# A nanobody against a LIM zinc-binding domain-containing protein

The target is a LIM zinc-binding domain-containing protein from unclassified Erysipelotrichaceae.

Target sequence: MAKKIKTTNGWIAYMLNEKEILKLKEVHCFGSVCDSCNNHLTKGYYVPILNHCMCEHCFMDWEKISRYCERDVKYEQQNIKWFESWLVYLGNENRYNTR

Starting nanobody, numbered sequentially: QVQLQESGGGLVQAGGSLRLSCAVSGSISDIVEQGWYRQAPGKQREFVASILVFGVTDYRDSVKGRFTISRDNAKNTVYLQMNSLKPEDTAVYYCNASRWEEDEVDGFIEYWGQGTQVTVSS

The two are predicted to dock like this:
């Protein structure tokens, strides 16, 4: 399952495995390629403050140089709610079996 | 905690319309999905409609084109407009709301209202 983490620079990120990335691709969310280097993702991160899916290498590079800015927290929170709404939607697949 | 209160149920003739409302209050900042389920006597509770807080909707096949779910973001209120009602739609209608939770088996936590009765006469 997706894992919510707090990065060392103070932002929120979500660790994603290949199964989760494929499901997010099916609903036209980000997740099939890294938004920084365009390589195909098999494991990666969703970063709400950027609204990006990133491979581990690009995520680590971003984490080293990025700085927390309190004025951008509203944008991050909007993207967190958007992303978590898709996680709930995809996790609730069993309601298809009761339709 | 999260509190949900349904309203708008009642008795209506087949072919008629009703509009259900569900007000959500309490610790609601993490709510990301709201929906409607229904349960007729002797049957299991079944999905009717859902809405993500950013507008994506989903419906049970038997209600598509007749029912519309919508949300007022400012009031944290979800609505179910029910048109072309059939006797088969008779049930107690329950509002729910969900938040993501990585530690739950299904990946989310649900909150439920008390239900409102909808009766469609033939």
């Amino acid at each position: 399952m997706a894992k919510k983490i707090k990065t060392t620079n103070g932002w929120i990120a979500y660790m994603l495995n290949e199964k989760e990335i494929l499901k997010l691709k099916e609903v036209h969310c980000f997740g099939s390629v890294c938004d920084s280097c365009n390589n195909h993702l098999t494991k990666g991160y969703y970063v709400p403050i950027l609204n990006h899916c990133m491979c581990e290498h690009c995520f680590m590079d971003w984490e080293k140089i990025s700085r927390y800015c309190e004025r951008d927290v509203k944008y991050e929170q909007q993207n967190i709610k958007w992303f978590e709404s898709w996680l709930v939607y995809l996790g609730n697949e069993n309601r298809y079996n009761t339709r | 905690q999260v509190q949900l209160q349904e309203s708008g149920g009642g008795l209506v003739q087949a072919g008629g319309s009703l509009r259900l409302s569900c007000a959500v209050s309490g610790s609601i900042s993490d709510i990301v999905e709201q929906g409607w389920y229904r349960q007729a006597p002797g049957k299991q509770r079944e999905f009717v409609a859902s809405i993500l807080v950013f507008g994506v909707t989903d419906y049970r096949d038997s209600v598509k084109g007749r029912f519309t779910i919508s949300r007022d973001n400012a009031k944290n209120t979800v609505y179910l407009q029910m048109n072309s009602l059939k006797p088969e739609d008779t049930a107690v209608y329950y509002c729910n709301a969900s938040r993501w939770e990585e530690d739950e088996v299904d990946g989310f936590i649900e909150y439920w209202g008390q239900g409102t009765q909808v009766t469609v006469s033939s």

All structures and outcomes here come from a prediction model, not measurement, and real binding may differ.

## CDR2 and its surroundings

What do F54H and D58N do to the starting binder? Its F54 rests against target K81 and W82, while D58 forms a salt bridge with target R99. By the model, the mutant is about as likely to bind, so the starting design remains the current lead. H54 touches target W82 and W86 and hydrogen-bonds to S85, and N58 meets target Y89 and Y96. These contacts may offset those lost.

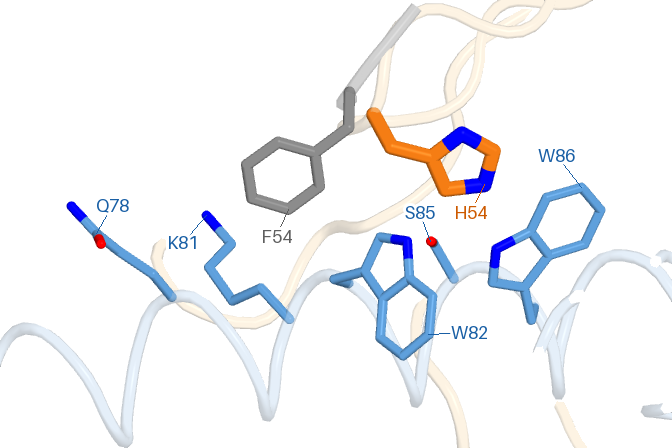
F54H near target K81, W82, S85 and W86, with the old side chain gray, the new one orange and target residues blue. Here and below, any dashes link polar atoms that lie close in one sampled model; the description keeps to bonds found in a majority of the models.

How does the binder take S50R with Y59S? S50 has no consistent partner, and Y59 only grazes target R99. The model finds this mutant less likely to bind. R50 reaches target Y89 and Y96, S59 makes no lasting contact, and binder E33 loses its salt bridge to target R95. The added positive charge may disturb that pairing.

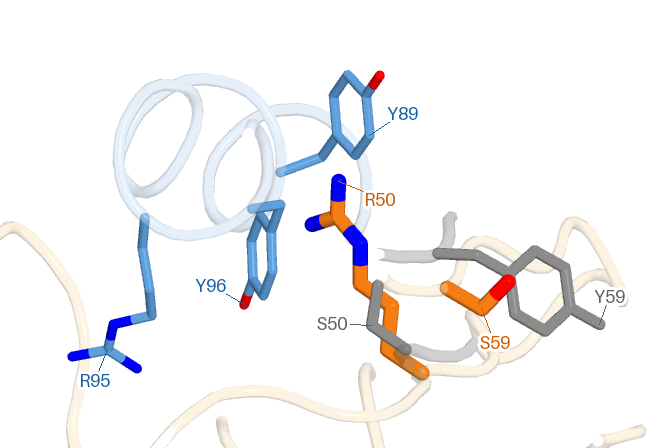
S50R and Y59S near target Y89, R95 and Y96.

What about S29R with S50H? Binder S29 makes a backbone hydrogen bond to target K81, while S50 has no regular contact. Binding becomes far less likely, by the model, which cannot place the nanobody reliably. Arginine near a lysine could be unfavorable, but no contacts are available to test this.

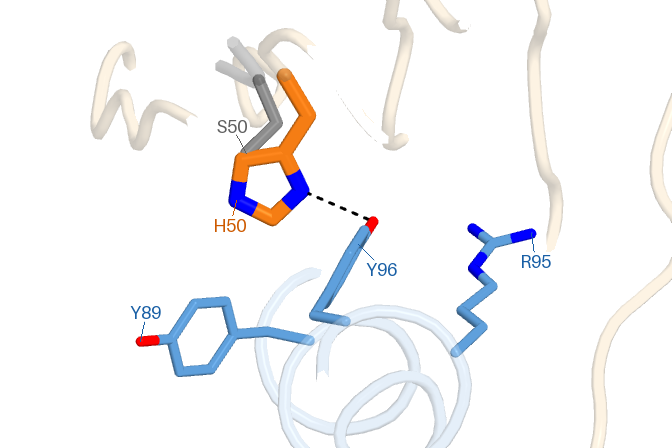
S50H near target Y89, R95 and Y96.

And S29W with F54H? Both original binder residues contact target K81, and F54 also touches W82. This mutant is far less likely to bind, by the model, and has no dependable binding orientation. Since H54 is tolerated alongside N58, suspicion falls on the bulky tryptophan.

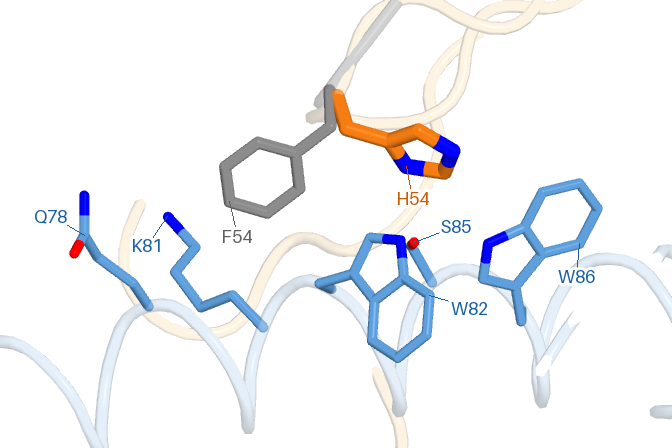
F54H overlaid on the current lead's pose, near target K81, W82, S85 and W86.

## CDR3 and CDR1 around target V88

What happens with F108L alone? The binder's F108 ring lies across target V88, G91 and N92. The model rates binding far less likely and settles on no clear arrangement. Leucine is also hydrophobic, so shape probably matters: glycine leaves an exposed patch of helix that a flat ring can cover.

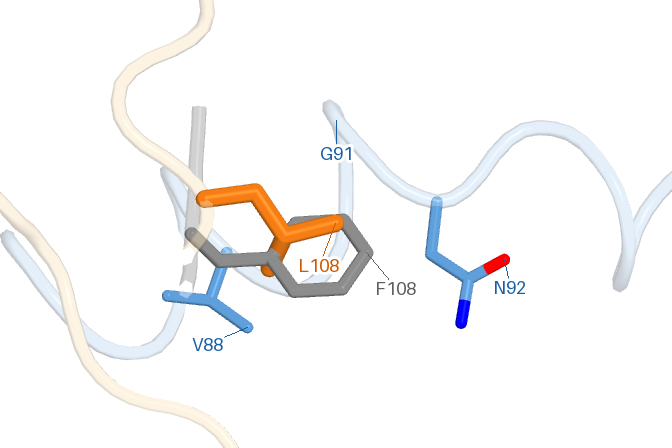
F108L near target V88, G91 and N92.

What follows from E33A and W100R? Binder E33 touches target V88 and pairs with R95, while W100 nestles among target A2, K4, Y14, E84, L87 and V88. By the model, the mutant is much less likely to bind, with its placement uncertain. Trading a broad ring for a positive charge near target K4 is plausibly costly, though E33A may contribute.

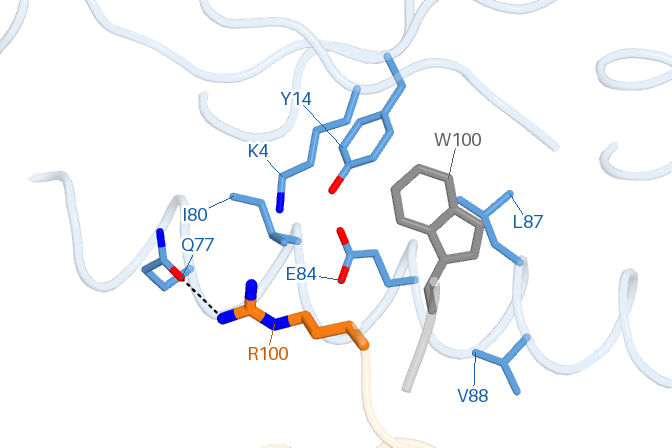
W100R near target K4, Y14, E84, L87 and V88.

How do V32N and D58S fare? Binder V32 sits against target K81, E84, S85 and V88, and D58 pairs with target R99. The model judges this mutant more likely to bind, and it becomes the current lead. N32 retains the last three contacts and hydrogen-bonds to target S85, while S58 only brushes target Y89 and Y96. Binder E33 exchanges its salt bridge for a hydrogen bond to target N92. An amide may suit this partly polar helix face, although neither mutation is tested alone.

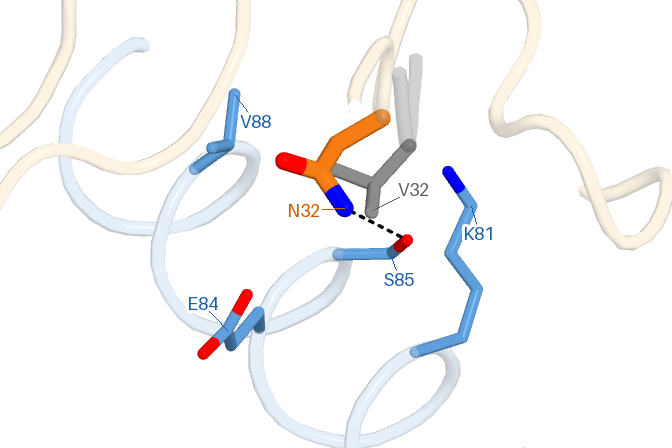
V32N near target K81, E84, S85 and V88.

What comes of adding E33Y and E104S? Binder E33 now touches target V88 and hydrogen-bonds to N92 and Y96, whereas E104 skims target M1. The mutant is more likely to bind, by the model, and takes over as the current lead. Y33 lies against target V88, Y89 and N92, and S104 has no stable partner. Binder Y37 gains contact with target Y96, though binder N32 loses its hydrogen bond. The ring's wider hydrophobic coverage may explain the gain, but the two mutations share the credit.

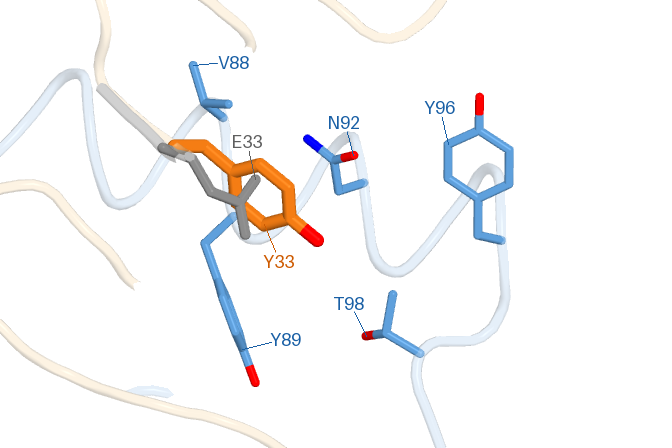
E33Y near target V88, Y89, N92 and Y96.

## CDR3 near target R95, and the CDR2 edge

What is the effect of D106M? Binder D106 touches target G91, hydrogen-bonds to N94 and forms a salt bridge with R95. Binding is less likely, according to the model. M106 merely leans on target R95, and binder E102 loses its hydrogen bond to the target's K4 backbone. Methionine cannot replace the carboxylate's polar bonds, which probably accounts for the decline.

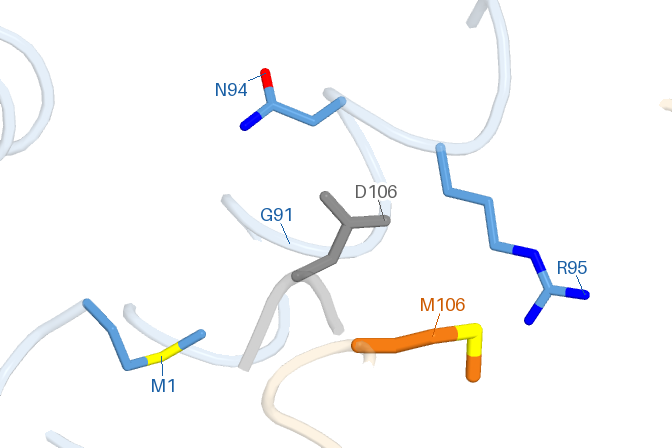
D106M near target G91, N94 and R95.

How about V53T with F108H? Binder V53 touches target K81, and F108 now covers target V88, G91, N92 and R95. The model makes this mutant far less likely to bind. T53 keeps its contact, while H108 hydrogen-bonds to target N92 but leaves R95. Binder D106 also loses target G91 and N94. A smaller, more polar ring may support the loop poorly, though T53 could matter too.

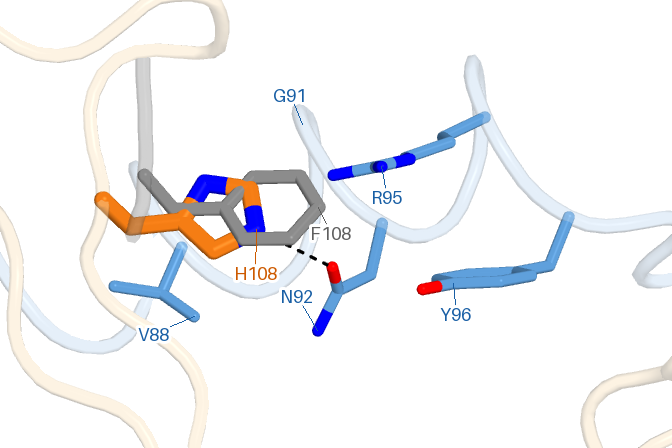
F108H near target V88, G91, N92 and R95.

What does F108P do on its own? It removes the same binder ring from target V88, G91, N92 and R95. By the model, binding is less likely. P108 still touches target V88 and G91, and its backbone hydrogen-bonds to R95, but binder E102 loses its target K3 contact and K4 hydrogen bond. Proline probably reshapes the loop while covering less surface.

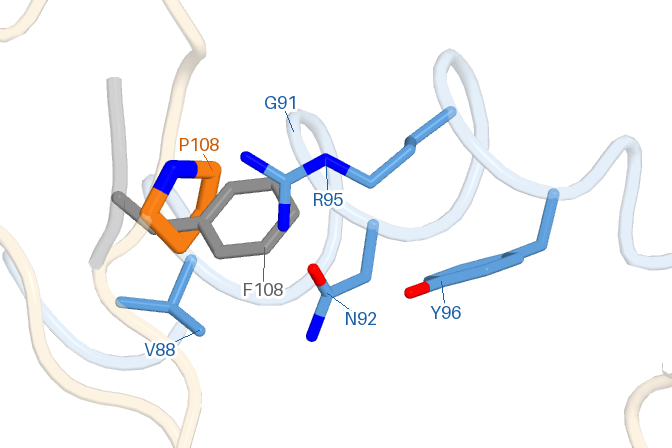
F108P near target V88, G91, N92 and R95.

What changes with F54W? Binder F54 contacts target K81 and W82. The modelled likelihood of binding is about unchanged, and the current lead stays. W54 touches only target W82, while binder L52 and V53 pick up target S85. This position appears to accommodate a larger ring without benefiting from it.

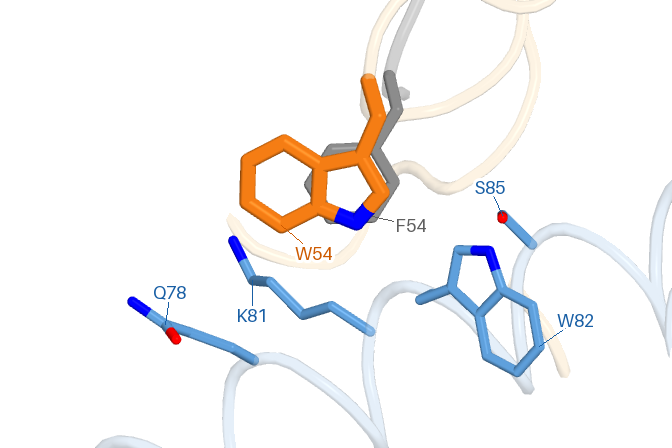
F54W near target K81, W82 and S85.

Where do S58V and F108Y leave the design? Binder S58 grazes target Y89, and F108 spans target V88, G91, N92 and R95. The mutant is less likely to bind, by the model. V58 sits more firmly on target Y89, but Y108 loses R95, and binder N32 slips off target E84 and V88. Either larger side chain might shift the nanobody along the helix.

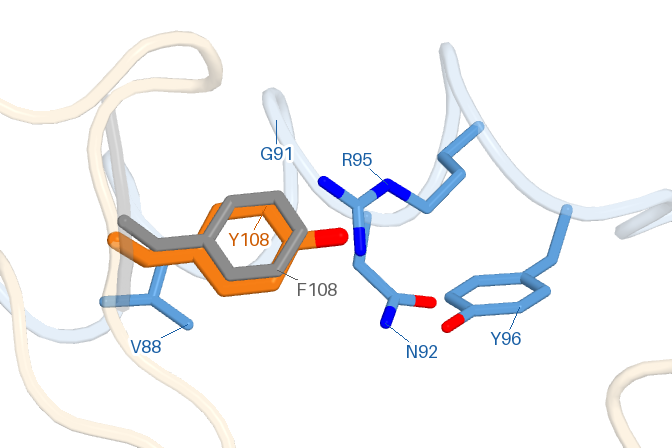
F108Y near target V88, G91, N92 and R95.

What if F108Y comes with G107F? Binder G107 scarcely reaches target M1, beside F108 on its four-residue patch. The model considers binding far less likely. F107 contacts target M1 and Y108 keeps all four partners, yet binder D106 loses target G91 and N94. The loop may need glycine's flexibility, although the tyrosine could also be responsible.

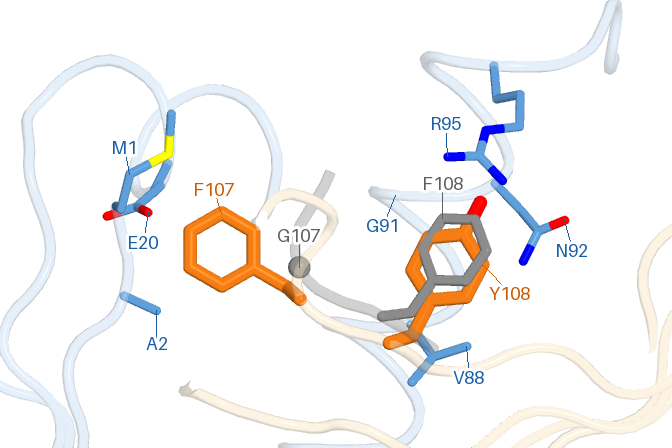
G107F and F108Y near target M1, V88, G91, N92 and R95.

## The helix face from target K81 to Y96

What does I31L change? Binder I31 has only glancing contact with target K81. By the model, the mutant is more likely to bind, making it the current lead. L31 forms a backbone hydrogen bond to target K81, and binder S98 gains one to target N92, while binder W100 loses target A2. Since leucine's side chain makes neither bond, moving the branch point away from the backbone may help the loop settle.

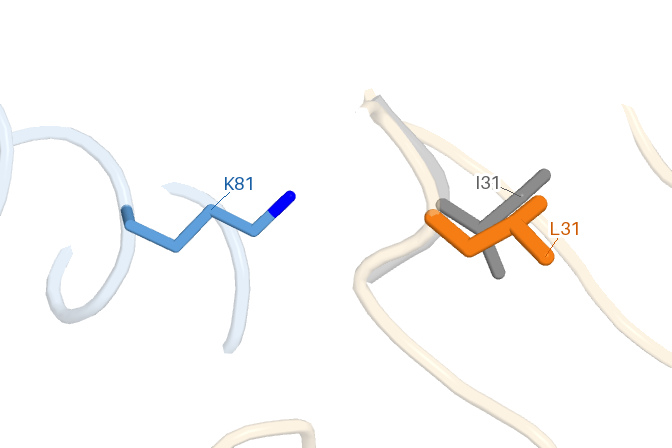
I31L near target K81.

How do V53L and F54I compare? Both original binder residues touch target K81, and F54 also meets W82. The model sees about the same chance of binding, so neither mutation is kept. L53 stays on target K81 and I54 spreads over W82, S85 and W86, but binder S29 and L31 lose their backbone hydrogen bonds. Gains and losses may cancel.

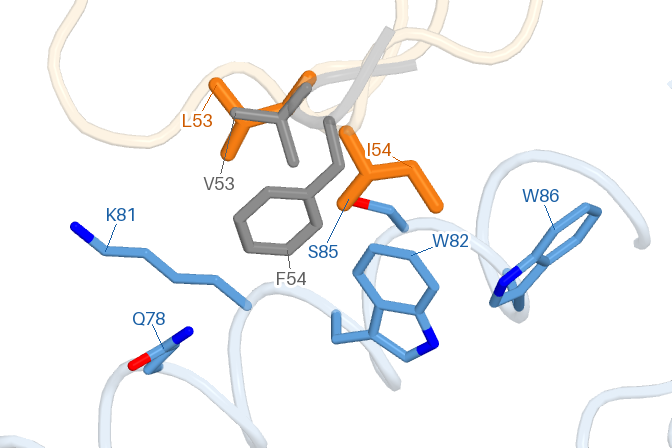
V53L and F54I near target K81, W82, S85 and W86.

What results from S29Y and R99D? Binder S29 bonds through its backbone to target K81, and the binder's R99 lightly touches target V88. Binding is far less likely, by the model. D99 forms a salt bridge with target K81, but Y29 has no persistent contact, binder L31 loses its hydrogen bond, and binder W100 loses target K4 and V88. The new charge pair may pull CDR3 out of place, or tyrosine may disturb CDR1.

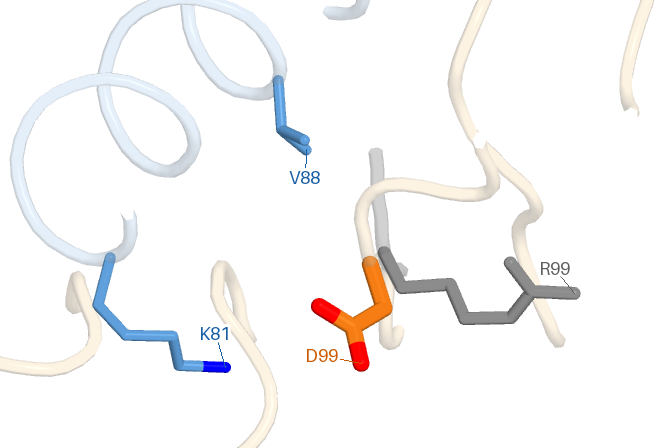
R99D near target K81 and V88.

What about N32G with S104G? Binder N32 contacts target E84, S85 and V88 and again hydrogen-bonds to S85, while S104 brushes target M1. The model finds the mutant less likely to bind. G32 offers only a backbone hydrogen bond to target S85, and G104 has no regular contact. Lost side-chain packing and looser loops are plausible causes.

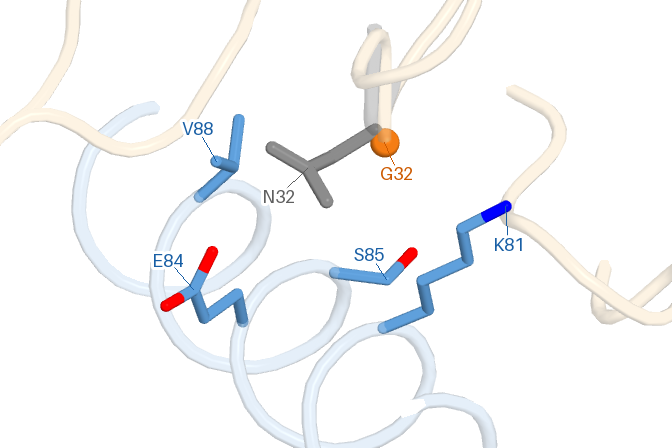
N32G near target E84, S85 and V88.

How does the binder respond to Y33E and E110D? Its Y33 covers target V88, Y89 and N92, while E110 pairs with target R95 and both touches and hydrogen-bonds to Y96. By the model, the mutant is less likely to bind. E33 makes only a hydrogen bond to target N92, and the shorter D110 keeps the salt bridge but loses Y96. Both probably give up useful contact.

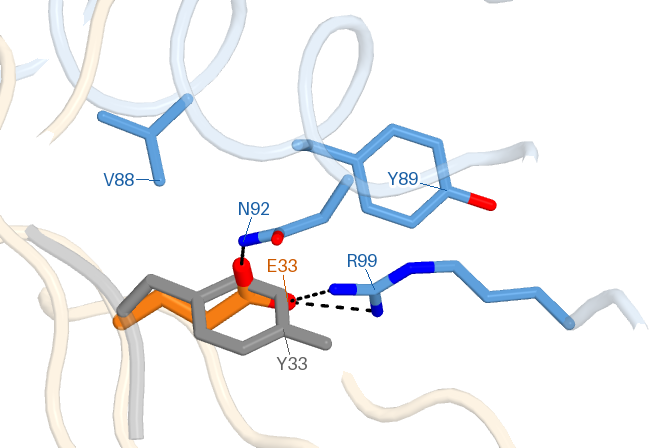
Y33E near target V88, Y89 and N92.

## The whole interface

The best design carries I31L, V32N, E33Y, D58S and E104S. The model rates it far more likely to bind than the start, with moderate confidence in the interface.

Final sequence: QVQLQESGGGLVQAGGSLRLSCAVSGSISDLNYQGWYRQAPGKQREFVASILVFGVTSYRDSVKGRFTISRDNAKNTVYLQMNSLKPEDTAVYYCNASRWEEDSVDGFIEYWGQGTQVTVSS

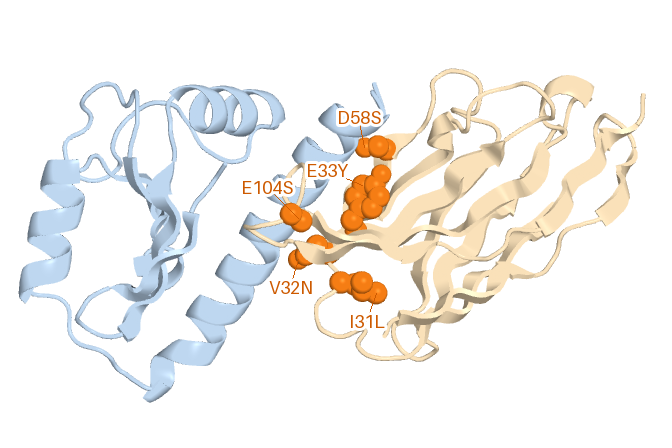
The final complex, with the target pale blue, the binder pale orange and side chains that differ from the start as orange spheres.

The predictions favor a binder that covers the helical surface around target V88 with rings: Y33, W100 and F108. Phenylalanine at 108 has the firmest support, since every mutant replacing it fares worse. Beside these rings, the predictions favor binder N32 against target S85, and acidic D106 and E110 around target N94, R95 and Y96. Leucine is preferred at binder position 31, where the backbone, like that of S29, bonds to target K81.

Binder position 54, beside target W82, tolerates several rings or isoleucine, and the starting salt bridge from position 58 appears dispensable. The predictions argue against removing the charge at 106 and, less certainly because these mutations come in pairs, against large residues at 29, 50 or 107, glycine at 32 and arginine at 100. A new hydrogen bond or salt bridge seems to offer little when the surrounding loop contacts are lost.